# Designing an antibody Fv against a DUF488 domain-containing protein

Our target is a bacterial DUF488 domain-containing protein: MLKLKRVYDGVSQQDGKRILVDGVWPRGIKKEDLEHDEWYKDIAPSADLRKWFDHDADKWEEFKKKYKKELKNQKELVDKIKEDADGHNVTLLYAAKETEHNQAVVIKEYIDGK

Our starting Fv, numbered sequentially along its heavy (H:) and light (L:) chains, is: VH: QVQLQESGPGLVKPSETLSLTCTVSGFRIRFNRLHWVRQAPGKGLEWLGVIENPDTITYNTPFTSRLTISVDTSKNQFSLKLSSVTAADTAVYYCARQRHRFFSHWGQGTLVTVSS VL: EIVLTQSPDFQSVTPKEKVTITCRASQSVSNYLHWYQQKPDQSPKLLIKHASTLESGIPSRFSGSGSGTDFTLTINSLEAEDAATYYCQQSSNYPFTFGQGTKLEIK

The predicted pose of the binder on its target:
């Protein structure tokens, strides 16, 4: 099952494989402090797209559309997540405070075919 | 440097409560899974439980009624209390840090003897 | 609960020989199987993580292999300092479990 969690929330065994999907390392956490199995840095939105979105909820539907276009170019990483989530829990980790309008939500929608 | 150190009384009377503290340095408890493991003299390693976060603690099944694991993040400490002890609870008690999927760092261990 | 069974329980070995220790899991643990060394009056020390990855600072004579249910720790050209008890440990599911241990002594 594909799950989403903030990096600042607690670790659980039920998280399964933990994959960081931010383009930059989360603020306030040393690399040795964060339990994660992978950092898929390249799956994150492009820097230009992230700056354009700038956490603006009014841009959310357009952000999803643009980011799903970028995800088409990340087939290798998307396929790894799909394969790992087949029969096992996989948790996408993100730093943003916004839990409903972030890149991890879009990755999950993309993989679920929505 | 990452370090863990167990502390507490080395002798506990039967039927009383065994109480230990693990003091950690070099990392923050908030972002780490921390475990208690024990080893009876001449025996193998036995997993007791884990704190995943202040809200989620998992105990090994035989200990669910007697074991309490807790954390004090302000002191960078986590603790074990085992109630109603018997001679079978005599062991070296270790705290351990999980990094990824393995125990990367162990405390020195502290022997607790349960005896009259 | 996932039971880990090590073999042998005990082995007396000559320096420079190759030593093989096995660990069998009662169900698949994928690669979430780790090996620890414990010397008398010391804490366990991580040797091999994720079945086959050597921990930093561990001599290259140690190696691990396997996946699923059958795992092997190998010591190529045993040294006297390798006399210890060795444990496998799974982290696939709670409760985490250890093998019963394999004690190596030097002849």
């Amino acid at each position: 099952m594909l799950k989403l969690k903030r990096v600042y929330d607690g670790v659980s065994q039920q998280d399964g494989k933990r994959i960081l999907v931010d383009g930059v390392w989360p603020r306030g956490i040393k690399k040795e402090d964060l339990e994660h199995d992978e950092w898929y840095k390249d799956i994150a939105p492009s820097a230009d797209l992230r700056k354009w979105f700038d956490h603006d909820a009014d841009k959310w539907e357009e952000f999803k559309k643009k980011y799903k276009k970028e995800l088409k170019n990340q087939k290798e990483l998307v396929d790894k997540i799909k394969e790992d989530a087949d029969g096992h829990n996989v948790t996408l980790l993100y730093a943003a405070k916004e839990t409903e309008h972030n890149q991890a939500v879009v990755i999950k929608e993309y993989i679920d075919g929505k | 440097q990452v370090q863990l150190q167990e502390s507490g009384p080395g002798l506990v009377k039967p039927s009383e409560t065994l109480s230990l503290t693990c003091t950690v340095s070099g990392f923050r408890i908030r972002f780490n899974r921390l475990h208690w493991v024990r080893q009876a003299p001449g025996k193998g390693l036995e997993w007791l439980g884990v704190i995943e976060n202040p809200d989620t603690i998992t105990y090994n099944t035989p200990f669910t009624s007697r074991l309490t694991i807790s954390v004090d993040t302000s002191k960078n400490q986590f603790s074990l209390k085992l109630s109603s002890v018997t001679a079978a609870d005599t062991a070296v008690y270790y705290c351990a840090r999980q990094r990824h999927r393995f125990f990367s760092h162990w405390g020195q261990g502290t022997l607790v003897t349960v005896s009259s | 609960e996932i039971v880990l069974t090590q073999s042998p329980d005990f082995q007396s070995v000559t320096p420079k020989e190759k030593v093989t220790i096995t660990c069998r899991a009662s169900q698949s643990v994928s690669n979430y199987l780790h090996w620890y060394q414990q010397k008398p009056d010391q804490s366990p020390k991580l040797l091999i993580k994720h079945a086959s990855t050597l921990e930093s600072g561990i001599p290259s004579r140690f190696s691990g292999s396997g996946s699923g249910t059958d795992f092997t720790l190998t010591i190529n050209s045993l040294e006297a300092e390798d006399a210890a008890t060795y444990y496998c440990q799974q982290s696939s599911n709670y409760p985490f479990t250890f093998g019963q241990g394999t004690k190596l002594e030097i002849k």

Every structure and binding outcome here is a computed prediction, not a laboratory measurement.

## H:R33K, H:E52Y and H:R99L

We begin with H:R33K, H:E52Y and H:R99L, a mutant expected to be a far weaker binder than the start. Look at what it replaces. H:R33 forms a salt bridge with target E35 and a hydrogen bond with Q13, H:E52 bonds to the Q13 backbone, and H:R99 rests against target E32. The mutant cannot be placed reliably, and we cannot blame any one substitution.

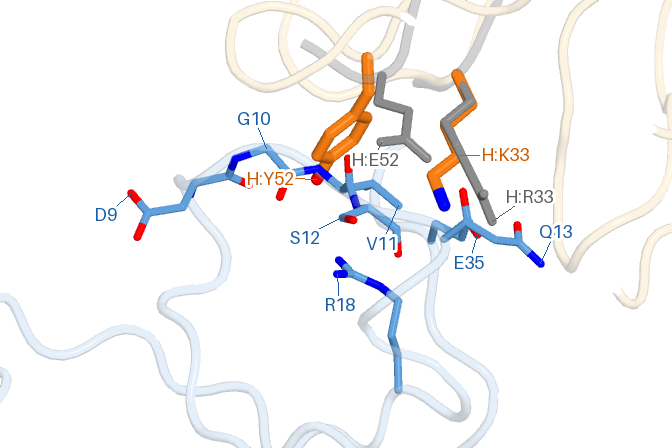
H:E52Y and H:R33K are laid onto the earlier pose near target V11, S12, Q13 and E35, with old side chains gray, new ones orange and target residues blue. Throughout, dashed lines are the polar contacts of just the one model drawn; a bond that most other predictions lack is treated as absent in the text.

## H:R33N and L:N93D

Again from the start, we try H:R33N with L:N93D. This mutant is superior by the score and becomes the running best. In CDR-H1, the short asparagine trades arginine's contacts for a hydrogen bond to the target V11 backbone, while L:93 only grazes target Q13 either way. The pose shifts: H:R99 gains a salt bridge with target D33 and H:H100 bonds to E32 and E35, though CDR-H1 lets go of target Y8 and I29. The shorter side chain may let CDR-H3 settle in, but neither substitution is tested alone.

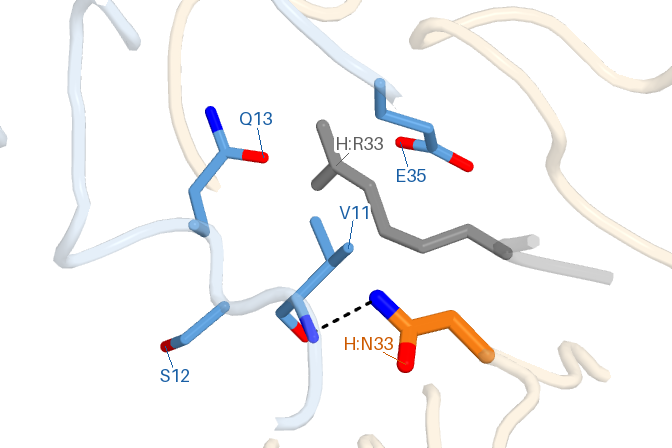
H:R33N is shown with target V11, S12, Q13 and E35.

## L:Y32R and L:S91Q

Now take L:Y32R with L:S91Q. We expect a much weaker binder, so neither stays. In the running best, L:Y32 hydrogen-bonds to target D37, and the L:S91 backbone to target Q13. Arginine might seem a natural partner for aspartate, but no dependable pose emerges to support that idea.

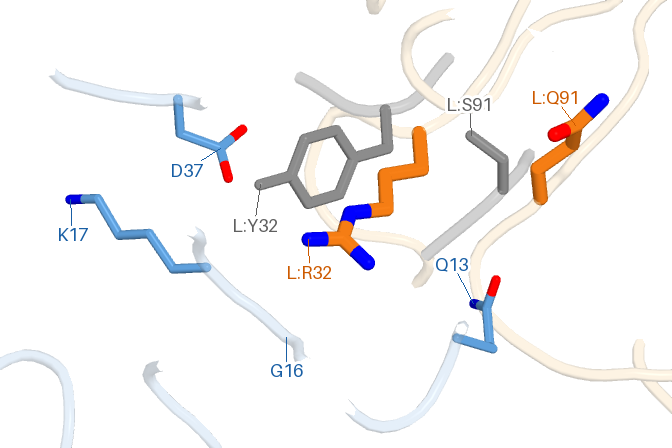
L:Y32R and L:S91Q appear beside target Q13, G16, K17 and D37.

## H:R28S and H:F31L

With H:R28S and H:F31L in CDR-H1, the mutant is expected to be a stronger binder, and both carry forward. H:28 has no lasting contact before or after. H:F31 has none in the running best either, whereas leucine meets target G10. Perhaps a smaller hydrophobic group fits this loop more easily, although the serine may also contribute.

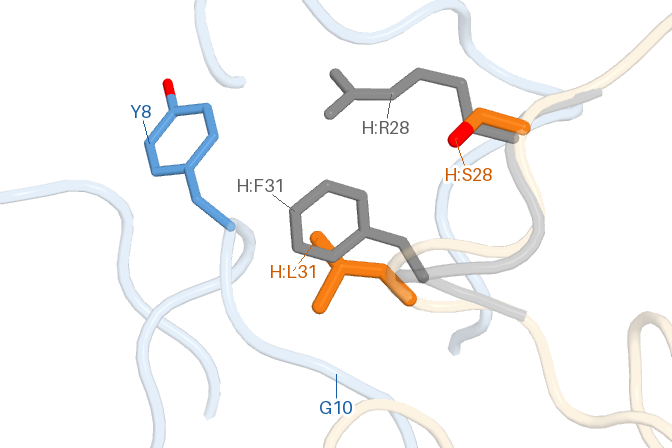
H:F31L and H:R28S are drawn with target Y8 and G10.

## H:H100L

On its own, H:H100L in CDR-H3 is far inferior by the score, and we set it aside. Leucine keeps the backbone bond and packing with target E35, but loses histidine's hydrogen bond to the E32 backbone. Next door, H:R99 loses its salt bridges to target D33 and E35. In this setting, histidine seems to support its neighbor's polar network.

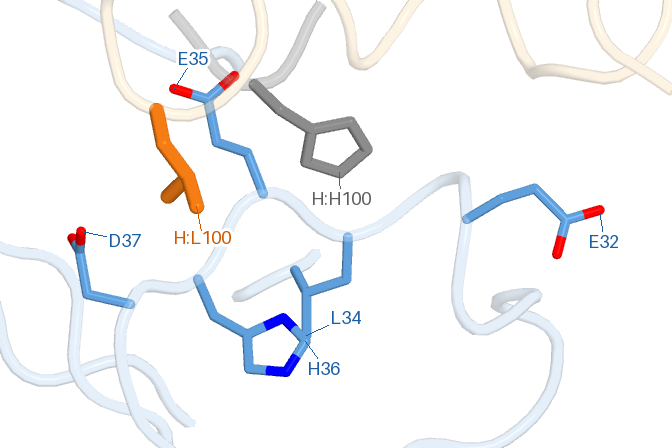
H:H100L is shown among target E32, L34, E35, H36 and D37.

## H:L31M, L:Y32W and L:S92L

Combining H:L31M, L:Y32W and L:S92L leaves us about level by the score, so the running best stands. Methionine contacts target D9 instead of G10. Tryptophan exchanges a hydrogen bond to target D37 for packing against G16 and K17, while H:R101 picks up a salt bridge to D37. L:92 keeps its backbone bond to target Q13. These trades may simply cancel.

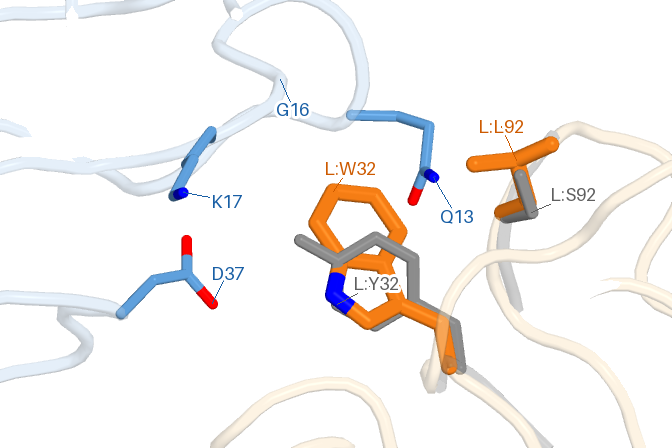
L:Y32W and L:S92L appear with target Q13, G16, K17 and D37.

## H:R99F

What about H:R99F alone? It is expected to be a weaker binder and is not kept. Arginine offers salt bridges to target D33 and E35, plus a bond to the D33 backbone. Phenylalanine instead lies along target E32 through E35. H:L31 gains contact with target Y8 and I29, but H:H100 loses its bond to E32. The added packing apparently falls short of repaying the polar losses.

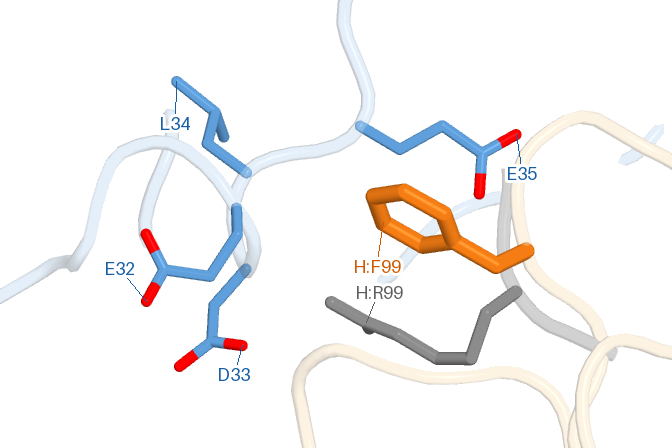
H:R99F is drawn with target E32, D33, L34 and E35.

## H:R99F, H:H100L and L:S92Y

Now we combine H:R99F, H:H100L and L:S92Y. The mutant is superior by the score, and all three join the running best. Phenylalanine again covers target E32 through E35, and leucine now extends the packing across H36 and D37, keeping its backbone bond to E35. L:Y92 retains the backbone bond to target Q13. As the pose shifts, H:L31 reaches target Y8 and I29, and H:N32 bonds to the D33 backbone.

Notice that each heavy-chain substitution loses alone. Together they plausibly replace a polar network with a continuous nonpolar surface, though we cannot separate out the tyrosine's share.

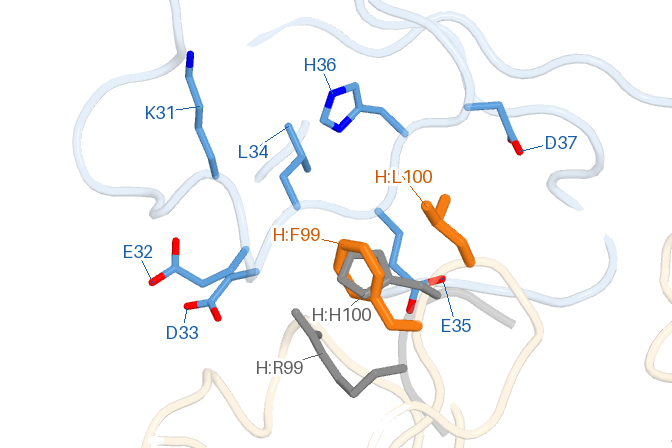
H:R99F and H:H100L are shown along target K31 through D37.

## H:F99R

Restoring arginine with H:F99R gives what we expect to be a far weaker binder, so phenylalanine stays. Where the ring covers target E32 through E35, arginine merely brushes D33 and E35, without recovering its salt bridges. The new contacts of H:L31 and H:N32 disappear too. This single substitution shows how much the present arrangement depends on H:F99.

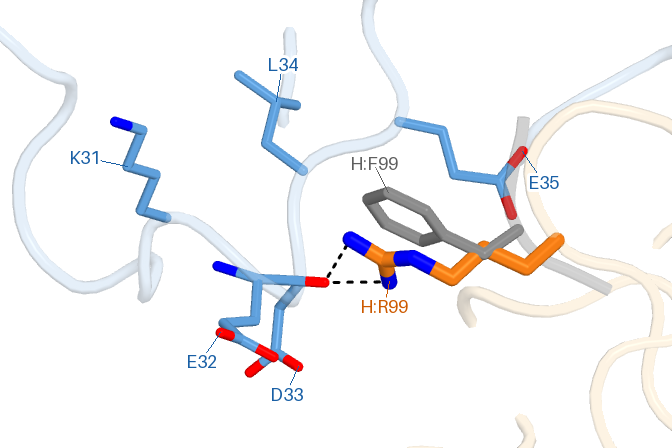
H:F99R appears beside target K31 through E35.

## H:F27T and L:S91Q

The pair H:F27T and L:S91Q is greatly inferior by the score and is dropped. Beforehand, H:F27 only skims target D33, while the L:S91 backbone bonds to target Q13. Afterward, the pose is uncertain. Glutamine at L:91 again accompanies a large loss, possibly through crowding, but again it has company.

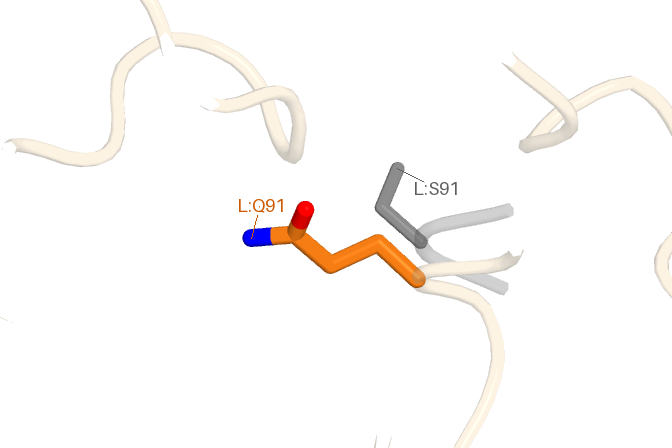
L:S91Q is shown with no target residue near enough to draw.

## H:L31F, H:L100H and L:Y92S

H:L31F, H:L100H and L:Y92S bring back three starting residues. The expected result is a much weaker binder, and the running best holds. The mutant removes the leucine touching target Y8 and I29 and the one spanning E35 through D37, along with the tyrosine at Q13. No trustworthy pose remains, which suggests that H:F99 needs suitable partners.

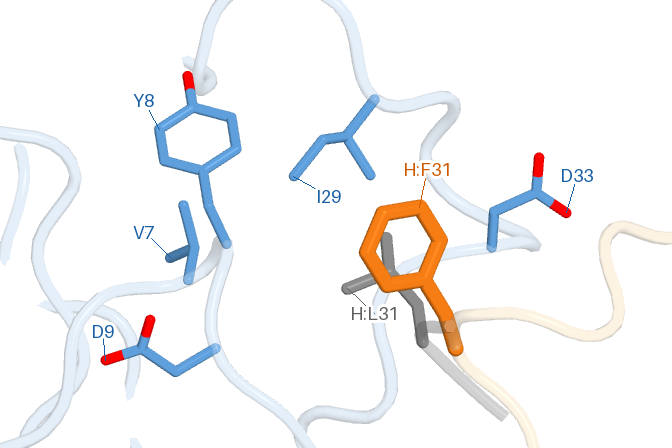
H:L31F is drawn with target V7, Y8, D9, I29 and D33.

## H:R30M and H:N32G

Next come H:R30M and H:N32G, far inferior by the score and not retained. In the running best, H:R30 again bonds to the target Y8 backbone, and H:N32 to the D33 backbone. Neither replacement has a side-chain hydrogen-bond donor. That could explain the loss, although the mutant's placement is too uncertain to check.

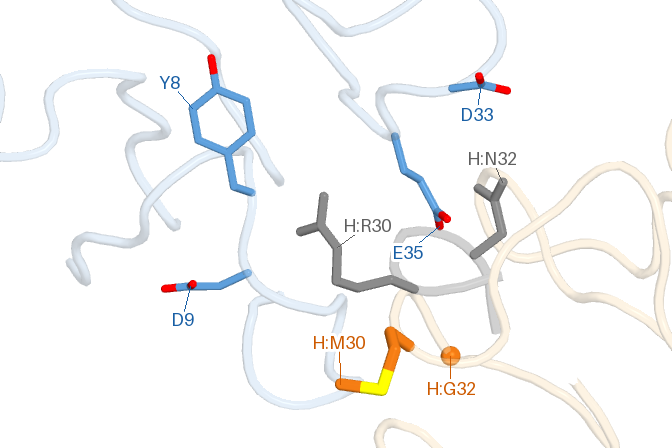
H:R30M and H:N32G appear with target Y8, D9, D33 and E35.

## H:Q98M

With H:Q98M we expect a stronger binder, and it becomes the running best. Both glutamine and methionine make only glancing contact with target E35 from CDR-H3. Elsewhere, H:N33 loses its packing against target V11 while keeping its hydrogen bond. The contacts do not explain this gain.

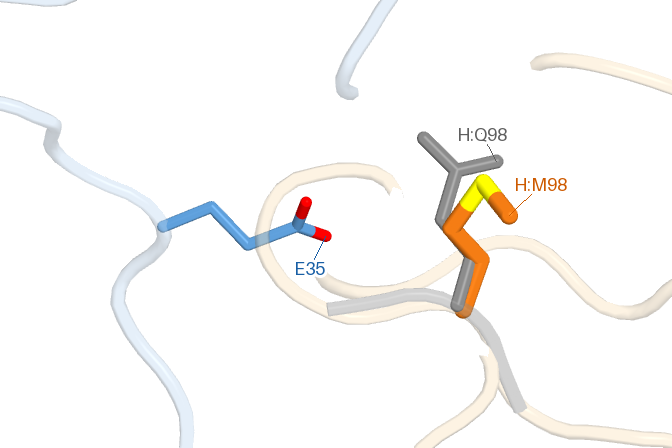
H:Q98M is shown beside target E35.

## H:N32Y

By the score, H:N32Y is far inferior, so asparagine remains. It bonds to the target D33 backbone and to E35. Tyrosine finds contacts of its own, bonding to target D33 and the E32 backbone. But H:R30 and H:L31 both lose target Y8, and H:R97 loses its bond to E32. The larger ring seems to win its contacts at its neighbors' expense.

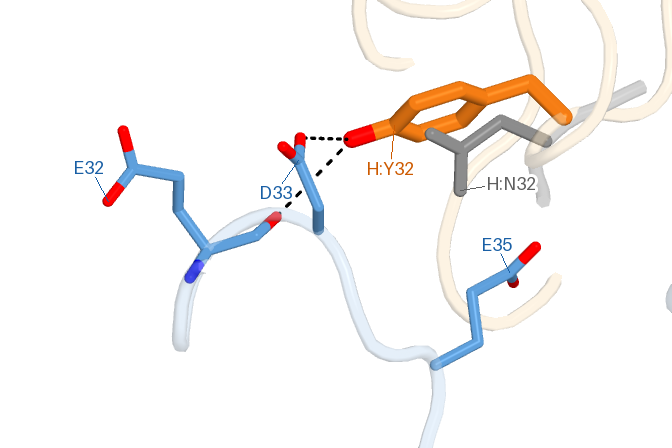
H:N32Y is drawn with target E32, D33 and E35.

## H:F27N and H:N32Y

Pair H:F27N with H:N32Y, and the mutant is expected to be a much weaker binder than the running best. Neither is kept. H:F27 has only marginal contact with target D33, and exchanging it does not make up for replacing the asparagine that bridges D33 and E35. This time there is no reliable pose to inspect.

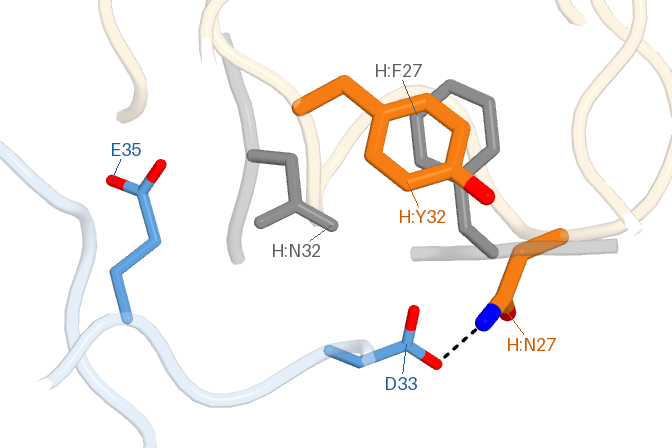
H:N32Y and H:F27N appear near target D33 and E35.

## H:L31R and L:S91Q

Here we try H:L31R with L:S91Q, which proves far inferior by the score and is discarded. A long, charged side chain replaces the leucine against target Y8, and a bulkier one replaces the serine at target Q13. Either could disturb the fit, and the prediction settles on no clear pose.

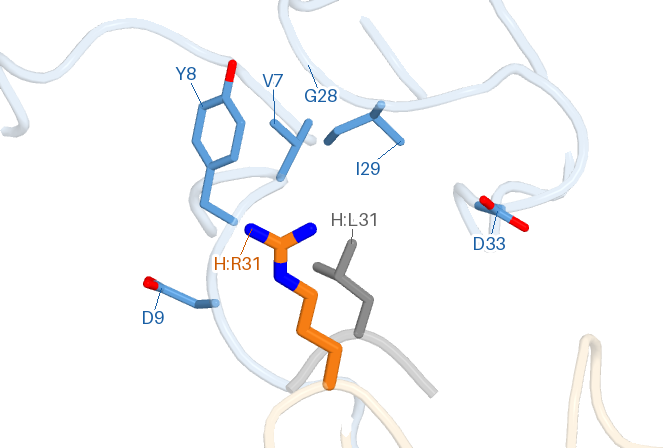
H:L31R is shown among target V7, Y8, D9, G28, I29 and D33.

## H:N33D and H:F99L

H:N33D with H:F99L is expected to be a far weaker binder, leaving the running best unchanged. Aspartate lacks the amide of H:N33, which bonds to the target V11 backbone, and brings negative charge toward an acidic surface. Leucine offers less area than phenylalanine for covering target E32 through E35. Without a credible pose, both explanations remain inferences.

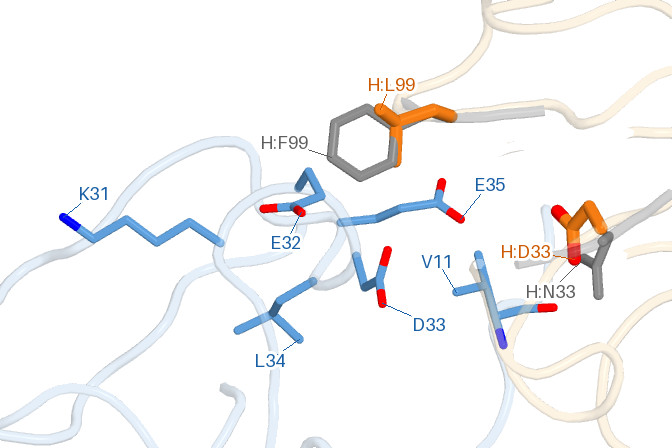
H:F99L and H:N33D are laid onto the earlier pose beside target V11 and K31 through E35.

## What this target wants

Our overall best carries H:R28S, H:F31L, H:R33N, H:Q98M, H:R99F, H:H100L, L:S92Y and L:N93D. It is expected to be a far stronger binder than the start, with a confidently predicted interface.

Its sequence is: VH: QVQLQESGPGLVKPSETLSLTCTVSGFSIRLNNLHWVRQAPGKGLEWLGVIENPDTITYNTPFTSRLTISVDTSKNQFSLKLSSVTAADTAVYYCARMFLRFFSHWGQGTLVTVSS VL: EIVLTQSPDFQSVTPKEKVTITCRASQSVSNYLHWYQQKPDQSPKLLIKHASTLESGIPSRFSGSGSGTDFTLTINSLEAEDAATYYCQQSYDYPFTFGQGTKLEIK

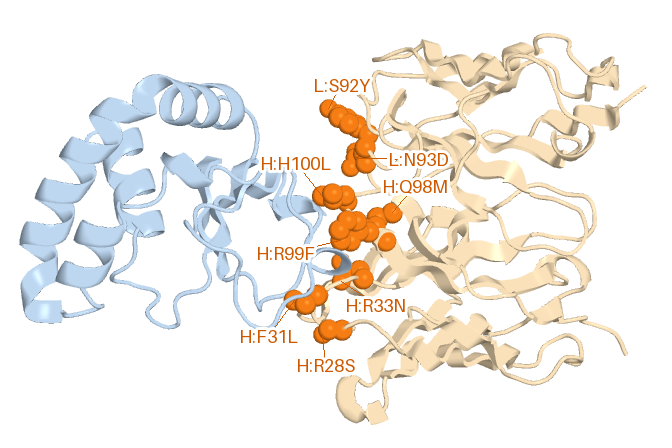
The final complex shows the target in pale blue and the binder in pale orange, with side chains that differ from the start as orange spheres.

The predictions favor an aromatic H:F99 beside an aliphatic H:L100, covering target E32 through D37, with H:R97 supplying a salt bridge to D33. Acidic as this stretch is, broad packing can serve it well.

In CDR-H1, they favor arginine at H:30 and a medium-sized hydrophobic residue at H:31 for target Y8, followed by compact asparagines at H:32 and H:33 for target D33, E35 and V11. H:N53 meets target G10, and H:E52 bonds to S12 and Q13. Target Q13 is also held by the backbones of L:S91 and L:Y92 and the rings of L:Y94 and L:F96. That backbone bond at L:92 survives with serine, leucine or tyrosine.

The predictions disfavor tyrosine at H:32 and the mixed polar and nonpolar pairs tried at H:99 and H:100. L:S91Q is also suspect, though never tested alone. Above all, they favor testing neighbors together, because substitutions that lose separately can belong to a better combination.